The target was a protein from Enterobacterales, annotated as containing a glyoxalase-related domain.

Target sequence: MSHTENNDNLLCTRIEALKLTAVQDSIKQVITGFVVEGQLDITQLKLHAHLLRKKLQAEGTTLKTTHAQELVACKHGFRNWQAAIVGLKP

The binder was an antibody Fv, starting from: VH: QVQLVQSGAEVKKPGASVKVSCKASGYTESIPSINWVRQAPGQGLEWMGWIDFLFGTTNYAQKVQGRVTMTADTSTSTAYMDLRSLRSDDTAVYYCARPLLSTAGGYGSVWGQGTTVTVSS VL: DIVMTQTPLSLSVTPGQPASISCKSSQSLLDRFGNTFLYWYLQKPGQPPQLLIYKASNRASGVPDRFSGSGSGTDFTLKISRVEAEDVGIYYCMQILGKPYTFGQGTKVEIK

Modelled complex:
Amino acid sequence: MSHTENNDNLLCTRIEALKLTAVQDSIKQVITGFVVEGQLDITQLKLHAHLLRKKLQAEGTTLKTTHAQELVACKHGFRNWQAAIVGLKP
Amino acid sequence: QVQLVQSGAEVKKPGASVKVSCKASGYTESIPSINWVRQAPGQGLEWMGWIDFLFGTTNYAQKVQGRVTMTADTSTSTAYMDLRSLRSDDTAVYYCARPLLSTAGGYGSVWGQGTTVTVSS
Amino acid sequence: DIVMTQTPLSLSVTPGQPASISCKSSQSLLDRFGNTFLYWYLQKPGQPPQLLIYKASNRASGVPDRFSGSGSGTDFTLKISRVEAEDVGIYYCMQILGKPYTFGQGTKVEIK
């Protein structure tokens, strides 16, 4: 199974755990459009989480900052936001 | 499709300042940051700096540190580059750019059309 | 700063013939996750740069398969298998491993 397929499964599982299944397609469509410039770092993931919140809010869905951070971390293969912070430490 | 549209050409005297704007349109909320790159006549590309739209965090090239201020306005999706104490060797085309972004068919880049700044006495 | 060195700086090619451009970095462009942060751009006359190759070897969307990138570490090559008139311009390698981002000097490609 490819790394991309593993990350997609992790993201879908996290979406379900956060009770966001009703907007799953919207989350996936928005989040797949984000591109990391250069090396992956926590600053870029914070920016992507902010953009996800803004785009979903424009569609009528309020998303907590902590949930947006969890989803972006999972997109990149981290099991949660704390794992992303530790794994992307300089 | 994302576009970066820049302000028009500027002619300045040494010692003056210039402020170049870069407005993102299209799917603008997918662009979290902007780079500024310049190109003197007949010369190569030179990175000047980077700014994020959320926190306003900047990184500047050492050569322009102290003379440049980059800002961003998320409400208008517009980035600005203010270069002060202009010298003749600041004559260049100034670009705003995303070096990599997602497209319908994979990956690409987007660059503004460029802003010519001429510094002469 | 990571210094990027291109060779040659100018290249004159008969249409239909191959071209090869070298780019060397002063330090490895490989990150801890196995990605190589070397990009190739073409700047056609009077236009802003356009992306050809990202992460050393991946063609950008819409780029013909006659363009290929290779290399790892510090030594990179852009190849054009058969040069066409539309390929005229200045080719730049760029590193985005770390700020300040830096470019090679450029390689001007002309048709003989």
């Amino acid at each position: 199974m490819s790394h991309t397929e593993n990350n997609d499964n992790l993201l879908c599982t996290r979406i379900e755990a956060l009770k966001l299944t009703a907007v799953q397609d919207s989350i996936k469509q928005v989040i797949t459009g984000f591109v990391v410039e250069g090396q992956l770092d926590i600053t870029q993931l914070k920016l992507h989480a902010h953009l996800l919140r803004k785009k979903l809010q424009a569609e009528g869905t309020t998303l907590k900052t902590t949930h947006a951070q969890e989803l972006v971390a999972c997109k990149h293969g981290f099991r949660n936001w704390q794992a992303a912070i530790v794994g992307l430490k300089p | 499709q994302v576009q970066l549209v820049q302000s028009g050409a500027e002619v300045k005297k040494p010692g003056a300042s210039v402020k170049v704007s870069c407005k993102a349109s299209g799917y603008t909320e997918s662009i979290p940051s902007i780079n500024w790159v310049r190109q003197a006549p007949g010369q190569g590309l030179e990175w000047m700096g980077w700014i994020d739209f959320l926190f306003g965090t900047t990184n500047y090239a050492q050569k322009v540190q102290g003379r440049v201020t980059m800002t961003a306005d998320t409400s208008t999706s517009t980035a600005y580059m203010d270069l002060r104490s202009l010298r003749s060797d600041d004559t260049a085309v100034y670009y705003c750019a995303r070096p990599l972004l997602s497209t319908a068919g994979g990956y690409g880049s987007v660059w503004g059309q460029g802003t010519t700044v001429t510094v002469s006495s | 700063d990571i210094v990027m060195t291109q060779t040659p700086l100018s290249l004159s090619v008969t249409p239909g013939q191959p071209a090869s451009i070298s780019c060397k970095s002063s330090q490895s462009l490989l990150d801890r996750f196995g990605n190589t942060f070397l990009y190739w751009y073409l700047q056609k006359p009077g236009q802003p740069p356009q992306l050809l190759i990202y992460k050393a070897s991946n063609r950008a969307s819409g780029v013909p398969d006659r363009f290929s990138g290779s290399g790892s570490g510090t030594d990179f090559t852009l190849k054009i298998s058969r040069v066409e008139a539309e390929d005229v311009g200045i080719y730049y390698c760029m590193q985005i491993l770390g700020k300040p981002y830096t470019f090679g000097q450029g390689t001007k490609v002309e048709i003989k």

The site centred on a target loop running from Phe34 to Leu40, with a neighbouring helix that presented Lys46, Leu47, His50 and Leu51, and a small patch from Gly87 to Lys89. Binder residues carry the prefix H: or L: for the heavy or light chain, and target residues have none. Numbering is sequential along each chain and follows no antibody scheme. All structures and binding outcomes were computed, with no experiment behind them.

The first mutant changed H:leucine 54 to isoleucine, in CDR-H2. Predicted binding versus the starting design: stronger. The leucine had rested against Leu47 and His50 on the target helix, and isoleucine kept those contacts while also reaching Leu51. The two side chains are isomers, so the gain probably came from a shape better suited to this largely nonpolar surface. The mutation was carried forward.

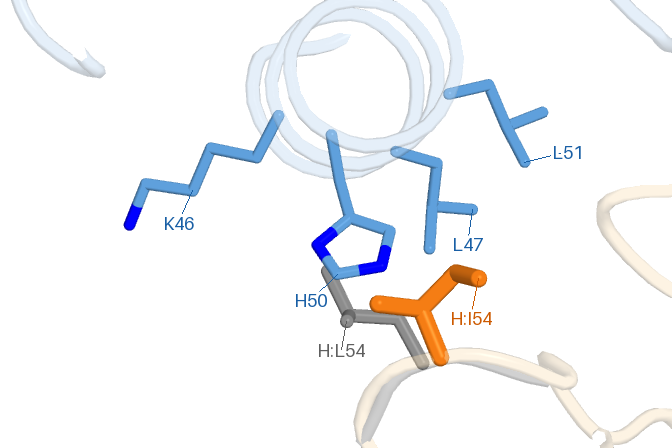
H:leucine 54 (gray) to isoleucine (orange), with target Lys46, Leu47, His50 and Leu51 in blue. Only one of the repeated predictions is pictured each time, with dashes for its possible hydrogen bonds; the description keeps to bonds found in a majority of the models.

With H:tyrosine 107 changed to methionine, predicted affinity sank far below that of the best design so far. This CDR-H3 tyrosine had lain against Val35 in the target loop. The mutant could not be placed reliably, so its contacts were unknown. A flexible methionine may have been a poor substitute for a broad ring covering the valine, and tyrosine stayed.

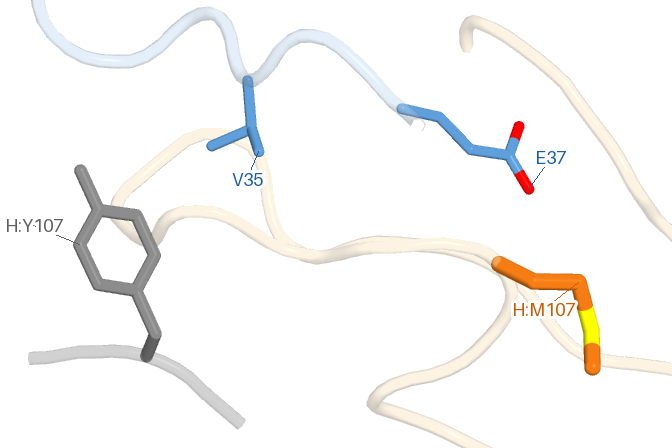
H:tyrosine 107 to methionine, overlaid on the earlier pose, with target Val35 and Glu37.

Following mutation of L:leucine 97 to threonine, modelled binding was sharply reduced. In CDR-L3, the leucine had contacted Gln39 and hydrogen-bonded to it through the backbone. No dependable pose emerged for the mutant, which was dropped. Threonine has the same backbone groups, but its short side chain branches close to them and may have disturbed the loop's fit.

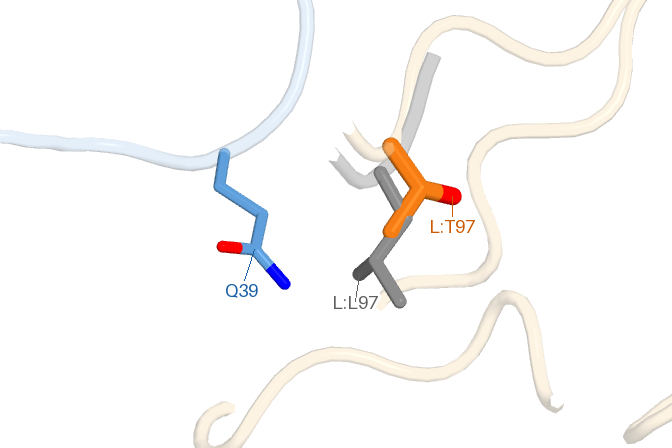
L:leucine 97 to threonine, beside target Gln39.

In silico, changing L:tyrosine 101 to aspartate made affinity decline steeply relative to the best design so far. The CDR-L3 tyrosine had sat against Glu37, whereas the mutant's binding mode was uncertain. Aspartate removed the ring and would have brought a negative charge toward the target's carboxylate, either of which could have been costly. Tyrosine was retained.

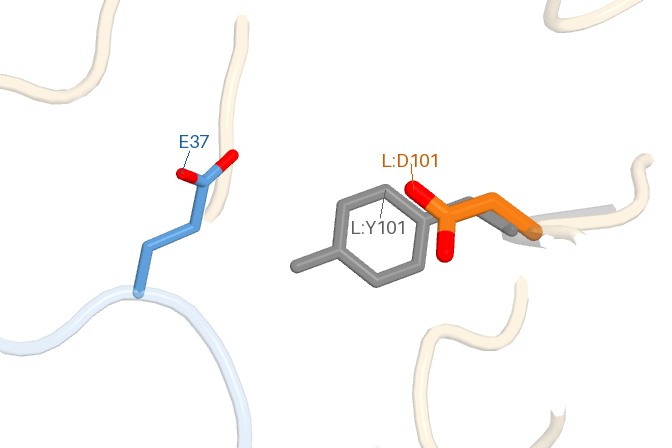
L:tyrosine 101 to aspartate, overlaid on the earlier pose, with target Glu37.

If H:isoleucine 54 went to alanine, the prediction was that the best design so far would remain the better binder. Alanine still touched His50 but no longer reached Leu47 or Leu51, and a new contact between H:Phe55 and His50 did not make up the difference. The position seemed to need enough nonpolar bulk to span the helix's leucines, so isoleucine stayed.

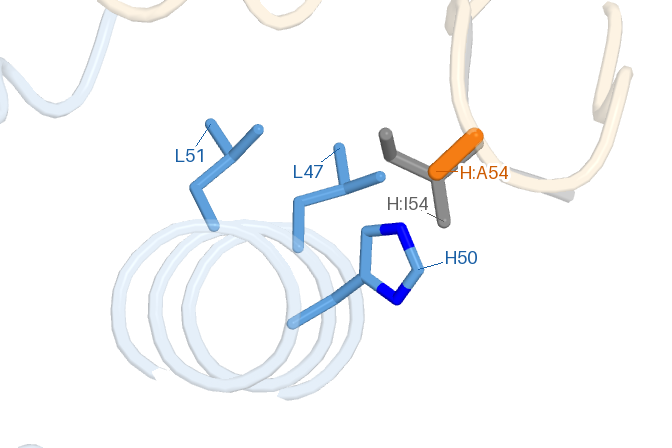
H:isoleucine 54 to alanine, facing target Leu47, His50 and Leu51.

H:proline 99 to lysine was assessed next, and the mutant was computed to underperform the best design so far by a wide margin. The proline had pressed against Glu37 from CDR-H3. Although lysine might in principle pair with that glutamate, no convincing complex was obtained. Proline's compact, rigid ring may have mattered more than a complementary charge, and it was kept.

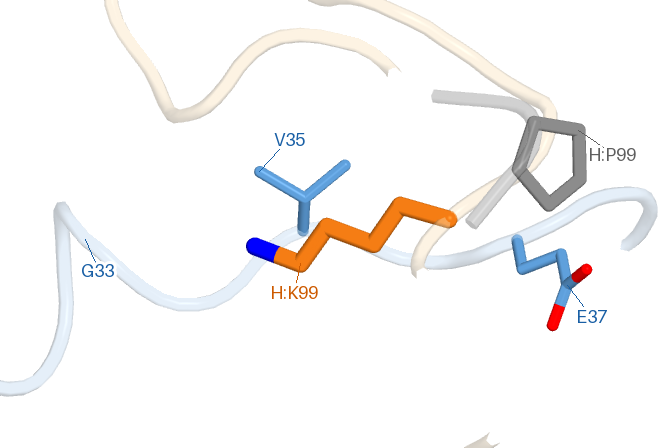
H:proline 99 to lysine, overlaid on the earlier pose, with target Gly33, Val35 and Glu37.

L:phenylalanine 37 to methionine, set against the best design so far, gave roughly equivalent predicted binding. The CDR-L1 ring had covered Gly38 and Gln39. Methionine kept only the Gly38 contact, while nearby L:Phe33 picked up Leu40. An aromatic ring was apparently dispensable here, but the mutation brought no advantage and was not adopted.

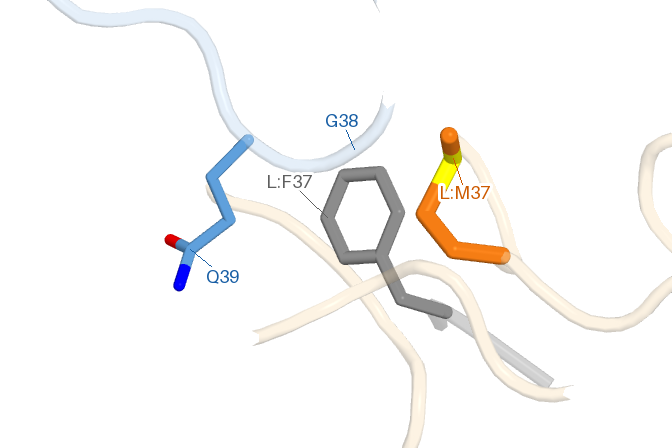
L:phenylalanine 37 to methionine, near target Gly38 and Gln39.

For L:isoleucine 96 to alanine, expected affinity fell below that of the best design so far. The CDR-L3 isoleucine had fitted against Gly38, while alanine only grazed Gly38 and Gln39. The heavy chain's contacts changed too: H:Arg98 lost its salt bridge to Glu37, and H:Leu100 and H:Tyr107 came away from Val35. In exchange, H:Glu29 formed a salt bridge with Lys54, and H:Ser30 touched Phe34 and made a backbone-to-backbone hydrogen bond with Val35. Removing bulk may have let the target settle into a less favourable position. Isoleucine stayed.

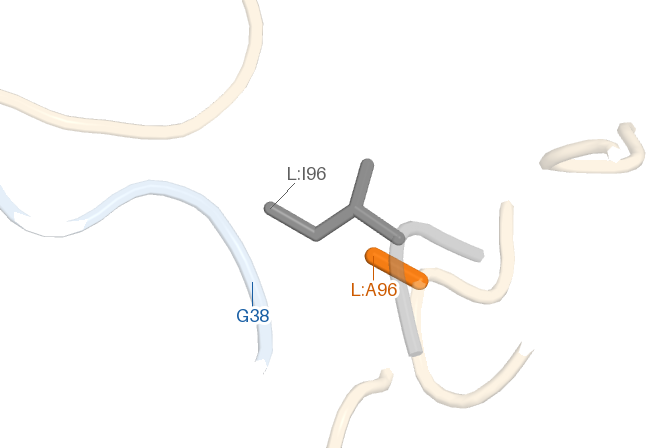
L:isoleucine 96 to alanine, beside target Gly38.

After H:phenylalanine 55 was changed to valine, predicted binding was greatly reduced. The CDR-H2 ring had lain across Lys46 and Leu47, and the mutant yielded no trustworthy pose. Valine is also hydrophobic, but was probably too short to cover the leucine and the hydrocarbon stem of the lysine. The mutation was discarded.

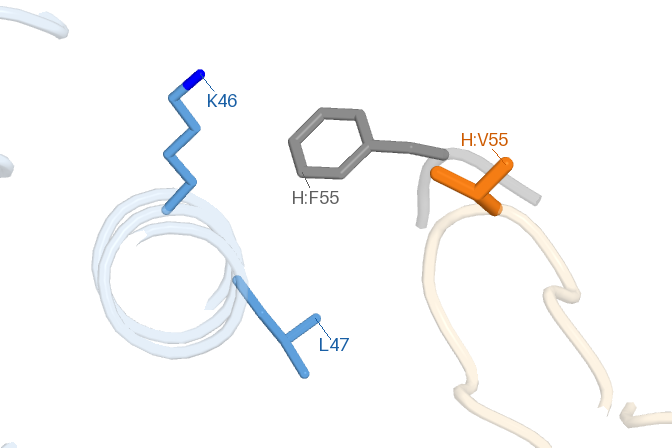
H:phenylalanine 55 to valine, with target Lys46 and Leu47.

In silico, affinity also declined far below that of the best design so far with H:phenylalanine 55 to methionine. Again no reliable placement was found to compare with the ring's contacts on Lys46 and Leu47. Since a longer nonpolar chain did not substitute either, the flat, rigid shape of phenylalanine was probably what suited this part of the helix. It remained in place.

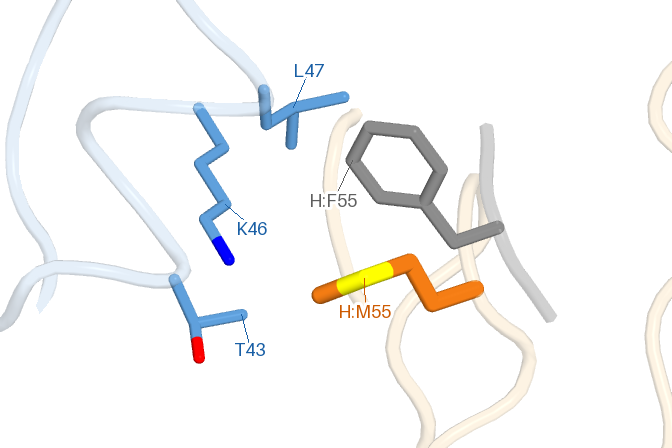
H:phenylalanine 55 to methionine, with target Thr43, Lys46 and Leu47.

Were L:tyrosine 101 changed to lysine, the best design so far was expected to be much the better binder. The tyrosine's contact with Glu37 gave way to an unresolved interface, and the mutant was set aside. Both charges had now fared badly here, so repulsion alone could not account for the results. Loss of the phenol ring was the likelier common cause.

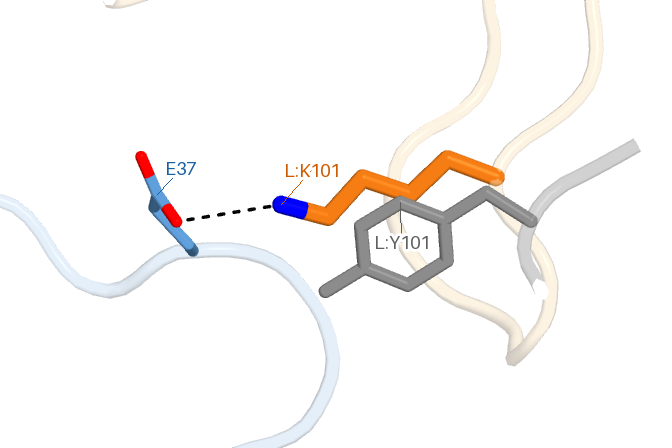
L:tyrosine 101 to lysine, beside target Glu37.

On assessment, H:serine 33 to tyrosine underperformed the best design so far in predicted binding. The CDR-H1 serine had only brushed Glu37, whereas tyrosine reached Glu37, Gln44 and Leu47. Meanwhile H:Pro99 and L:Tyr101 lost their packing against Glu37. The large ring may have crowded an already well-fitted region, trading existing contacts for less useful ones. Serine was kept.

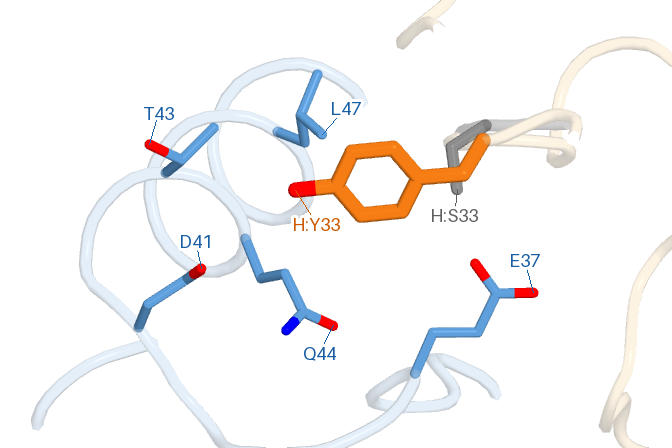
H:serine 33 to tyrosine, among target Glu37, Asp41, Thr43, Gln44 and Leu47.

L:isoleucine 96 to tyrosine versus the best design so far: about equivalent, as modelled. Tyrosine preserved the Gly38 contact and added packing and a hydrogen bond to Glu37. H:Arg98 also closed against Glu37, but H:Pro99 and L:Tyr101 stopped packing there. Gains and losses appeared to cancel, and the mutation was not kept. This position seemed to tolerate extra bulk better than its removal.

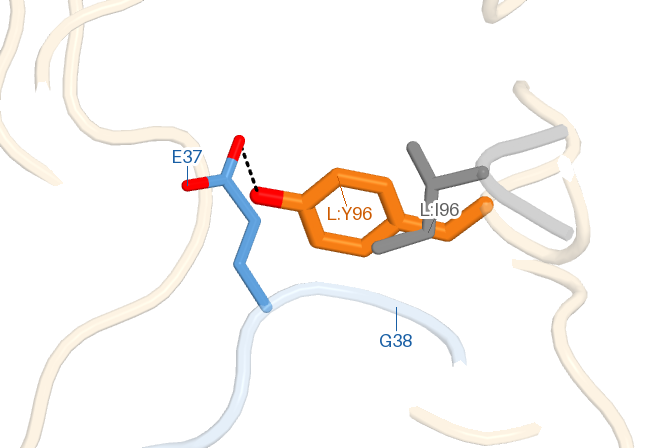
L:isoleucine 96 to tyrosine, with target Glu37 and Gly38.

With H:serine 102 changed to arginine, predicted affinity rose above that of the best design so far. The CDR-H3 serine had scarcely reached Gly33 and Val35, while arginine settled against Gly33. No salt bridge appeared, so the benefit may have come from a longer side chain lying over the exposed backbone at this glycine. The mutation was carried forward alongside H:Ile54.

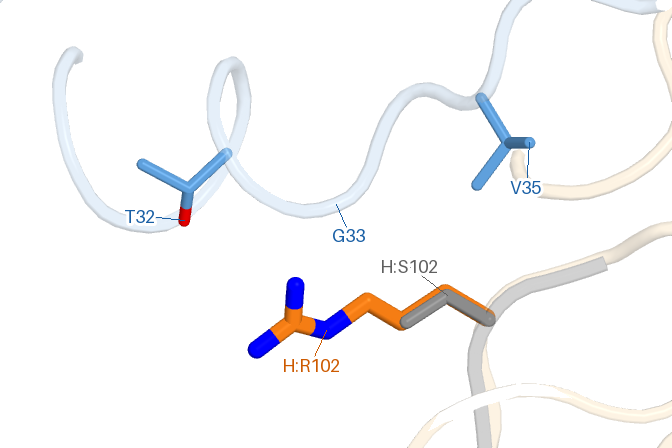
H:serine 102 to arginine, near target Thr32, Gly33 and Val35.

Following mutation of H:aspartate 52 to asparagine, computed binding was heavily reduced. The CDR-H2 aspartate had rested on Leu47, but asparagine made only glancing contact with Thr43 and Leu47, and H:Ile54 lost Leu51. A hydrogen bond gained between L:Arg32 and the Lys89 backbone did not compensate. The carboxylate may have helped hold CDR-H2 in shape, though the contacts did not fully explain so large a loss. Aspartate stayed.

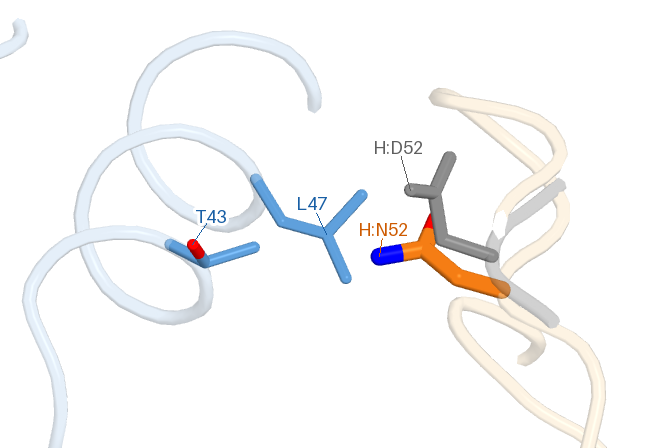
H:aspartate 52 to asparagine, with target Thr43 and Leu47.

In silico, L:leucine 97 to lysine left affinity on par with the best design so far. Lysine preserved both the packing and the backbone hydrogen bond to Gln39. Like leucine and unlike threonine, it is unbranched at its first side-chain carbon, which may explain why it fitted. H:Arg102 lost its Gly33 contact at no evident cost, suggesting that this contact was not the whole reason for arginine's benefit. Leucine was retained.

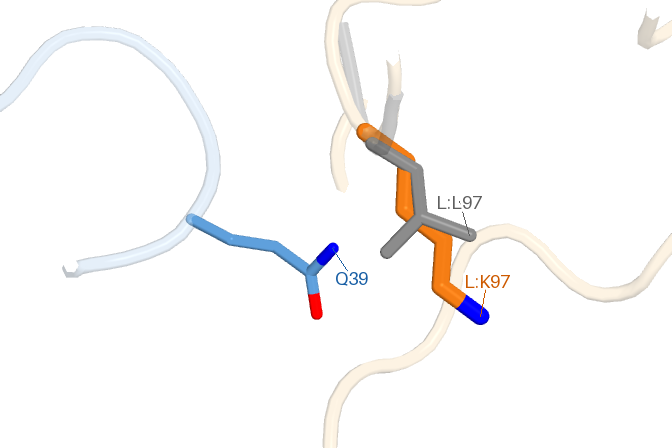
L:leucine 97 to lysine, beside target Gln39.

If L:phenylalanine 37 went to glutamine, the best design so far was predicted to be outperformed. Glutamine gave up the ring's contact with Gln39 but stayed against Gly38 and hydrogen-bonded to its backbone. L:Arg32 also gained a hydrogen bond from its own backbone to Gln39. Methionine, of similar length, had merely matched phenylalanine, which pointed to the amide's hydrogen bonding as the source of the gain. The mutation was carried forward.

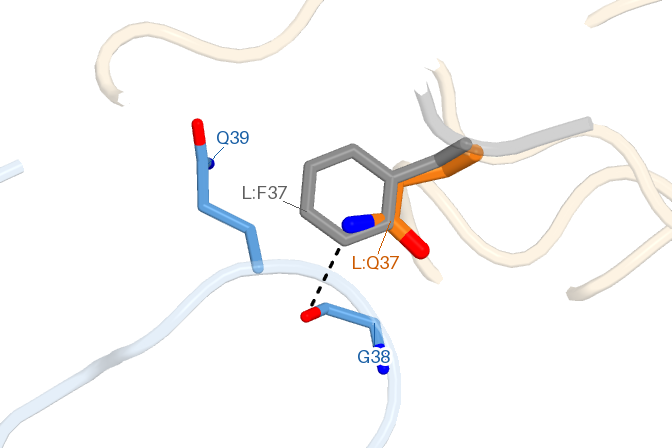
L:phenylalanine 37 to glutamine, near target Gly38 and Gln39.

L:aspartate 31 to glutamine was assessed, and in the model it fell far short of the best design so far. Like the aspartate, this CDR-L1 glutamine touched Gln39, and it added a hydrogen bond to the Gly38 backbone. However, L:Gln37 lost its own bond to Gly38, and L:Arg32 lost its backbone bond to Gln39. The longer side chain seemed to have competed with its neighbours and broken a better arrangement. It was not adopted.

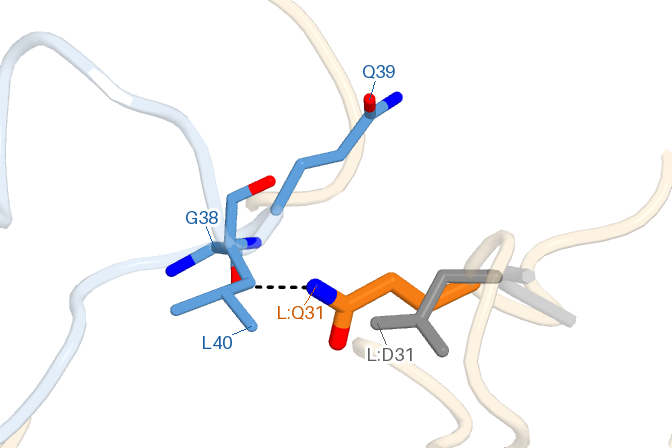
L:aspartate 31 to glutamine, with target Gly38, Gln39 and Leu40.

The best design overall combined H:leucine 54 to isoleucine, H:serine 102 to arginine and L:phenylalanine 37 to glutamine. It ranked far above the start in predicted binding, and its interface was modelled with confidence.

Final sequence: VH: QVQLVQSGAEVKKPGASVKVSCKASGYTESIPSINWVRQAPGQGLEWMGWIDFIFGTTNYAQKVQGRVTMTADTSTSTAYMDLRSLRSDDTAVYYCARPLLRTAGGYGSVWGQGTTVTVSS VL: DIVMTQTPLSLSVTPGQPASISCKSSQSLLDRFGNTQLYWYLQKPGQPPQLLIYKASNRASGVPDRFSGSGSGTDFTLKISRVEAEDVGIYYCMQILGKPYTFGQGTKVEIK

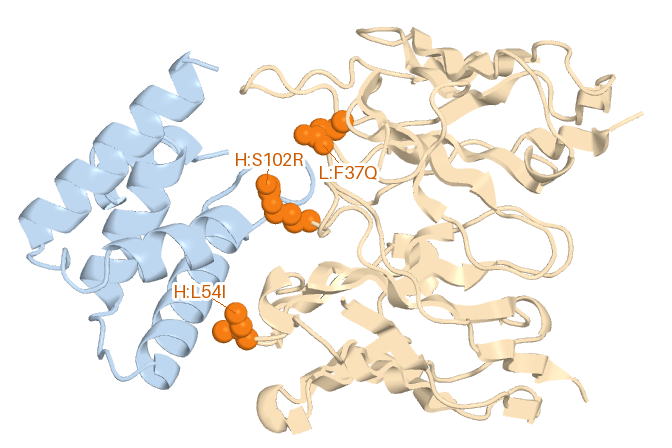
The whole final complex, with the target in pale blue, the binder in pale orange and the side chains that differ from the start as orange spheres.

Taken together, the predictions favoured a binder that enclosed the target loop while covering the adjacent helix. In the final model, Glu37 formed a salt bridge with H:Arg98 and hydrogen bonds with H:Asn35, H:Trp50 and L:Tyr101, with H:Pro99 and L:Ile96 close against it. H:Leu100 and H:Tyr107 covered Val35. Around Gly38 and Gln39, the preference was for a hydrogen-bonding amide at L:37, the short aspartate at L:31, a bulky residue at L:96, and leucine or lysine over threonine at L:97. L:Arg32 and L:Phe33 extended the interface to the patch from Gly87 to Lys89. The helix was best served by isoleucine at H:54, the aromatic ring at H:55 and aspartate at H:52. Arginine was favoured over serine at H:102, although it made no clear contact in the final model.

The predictions argued against replacing the rings at H:55, H:99, H:107 and L:101, even where the replacement offered a charge complementary to Glu37. They also disfavoured trimming H:54 or L:96 to alanine and exchanging the carboxylate at H:52 for an amide. Larger residues at H:33 and L:31 made new contacts yet ranked lower, so an added contact had to be weighed against what the neighbouring residues lost.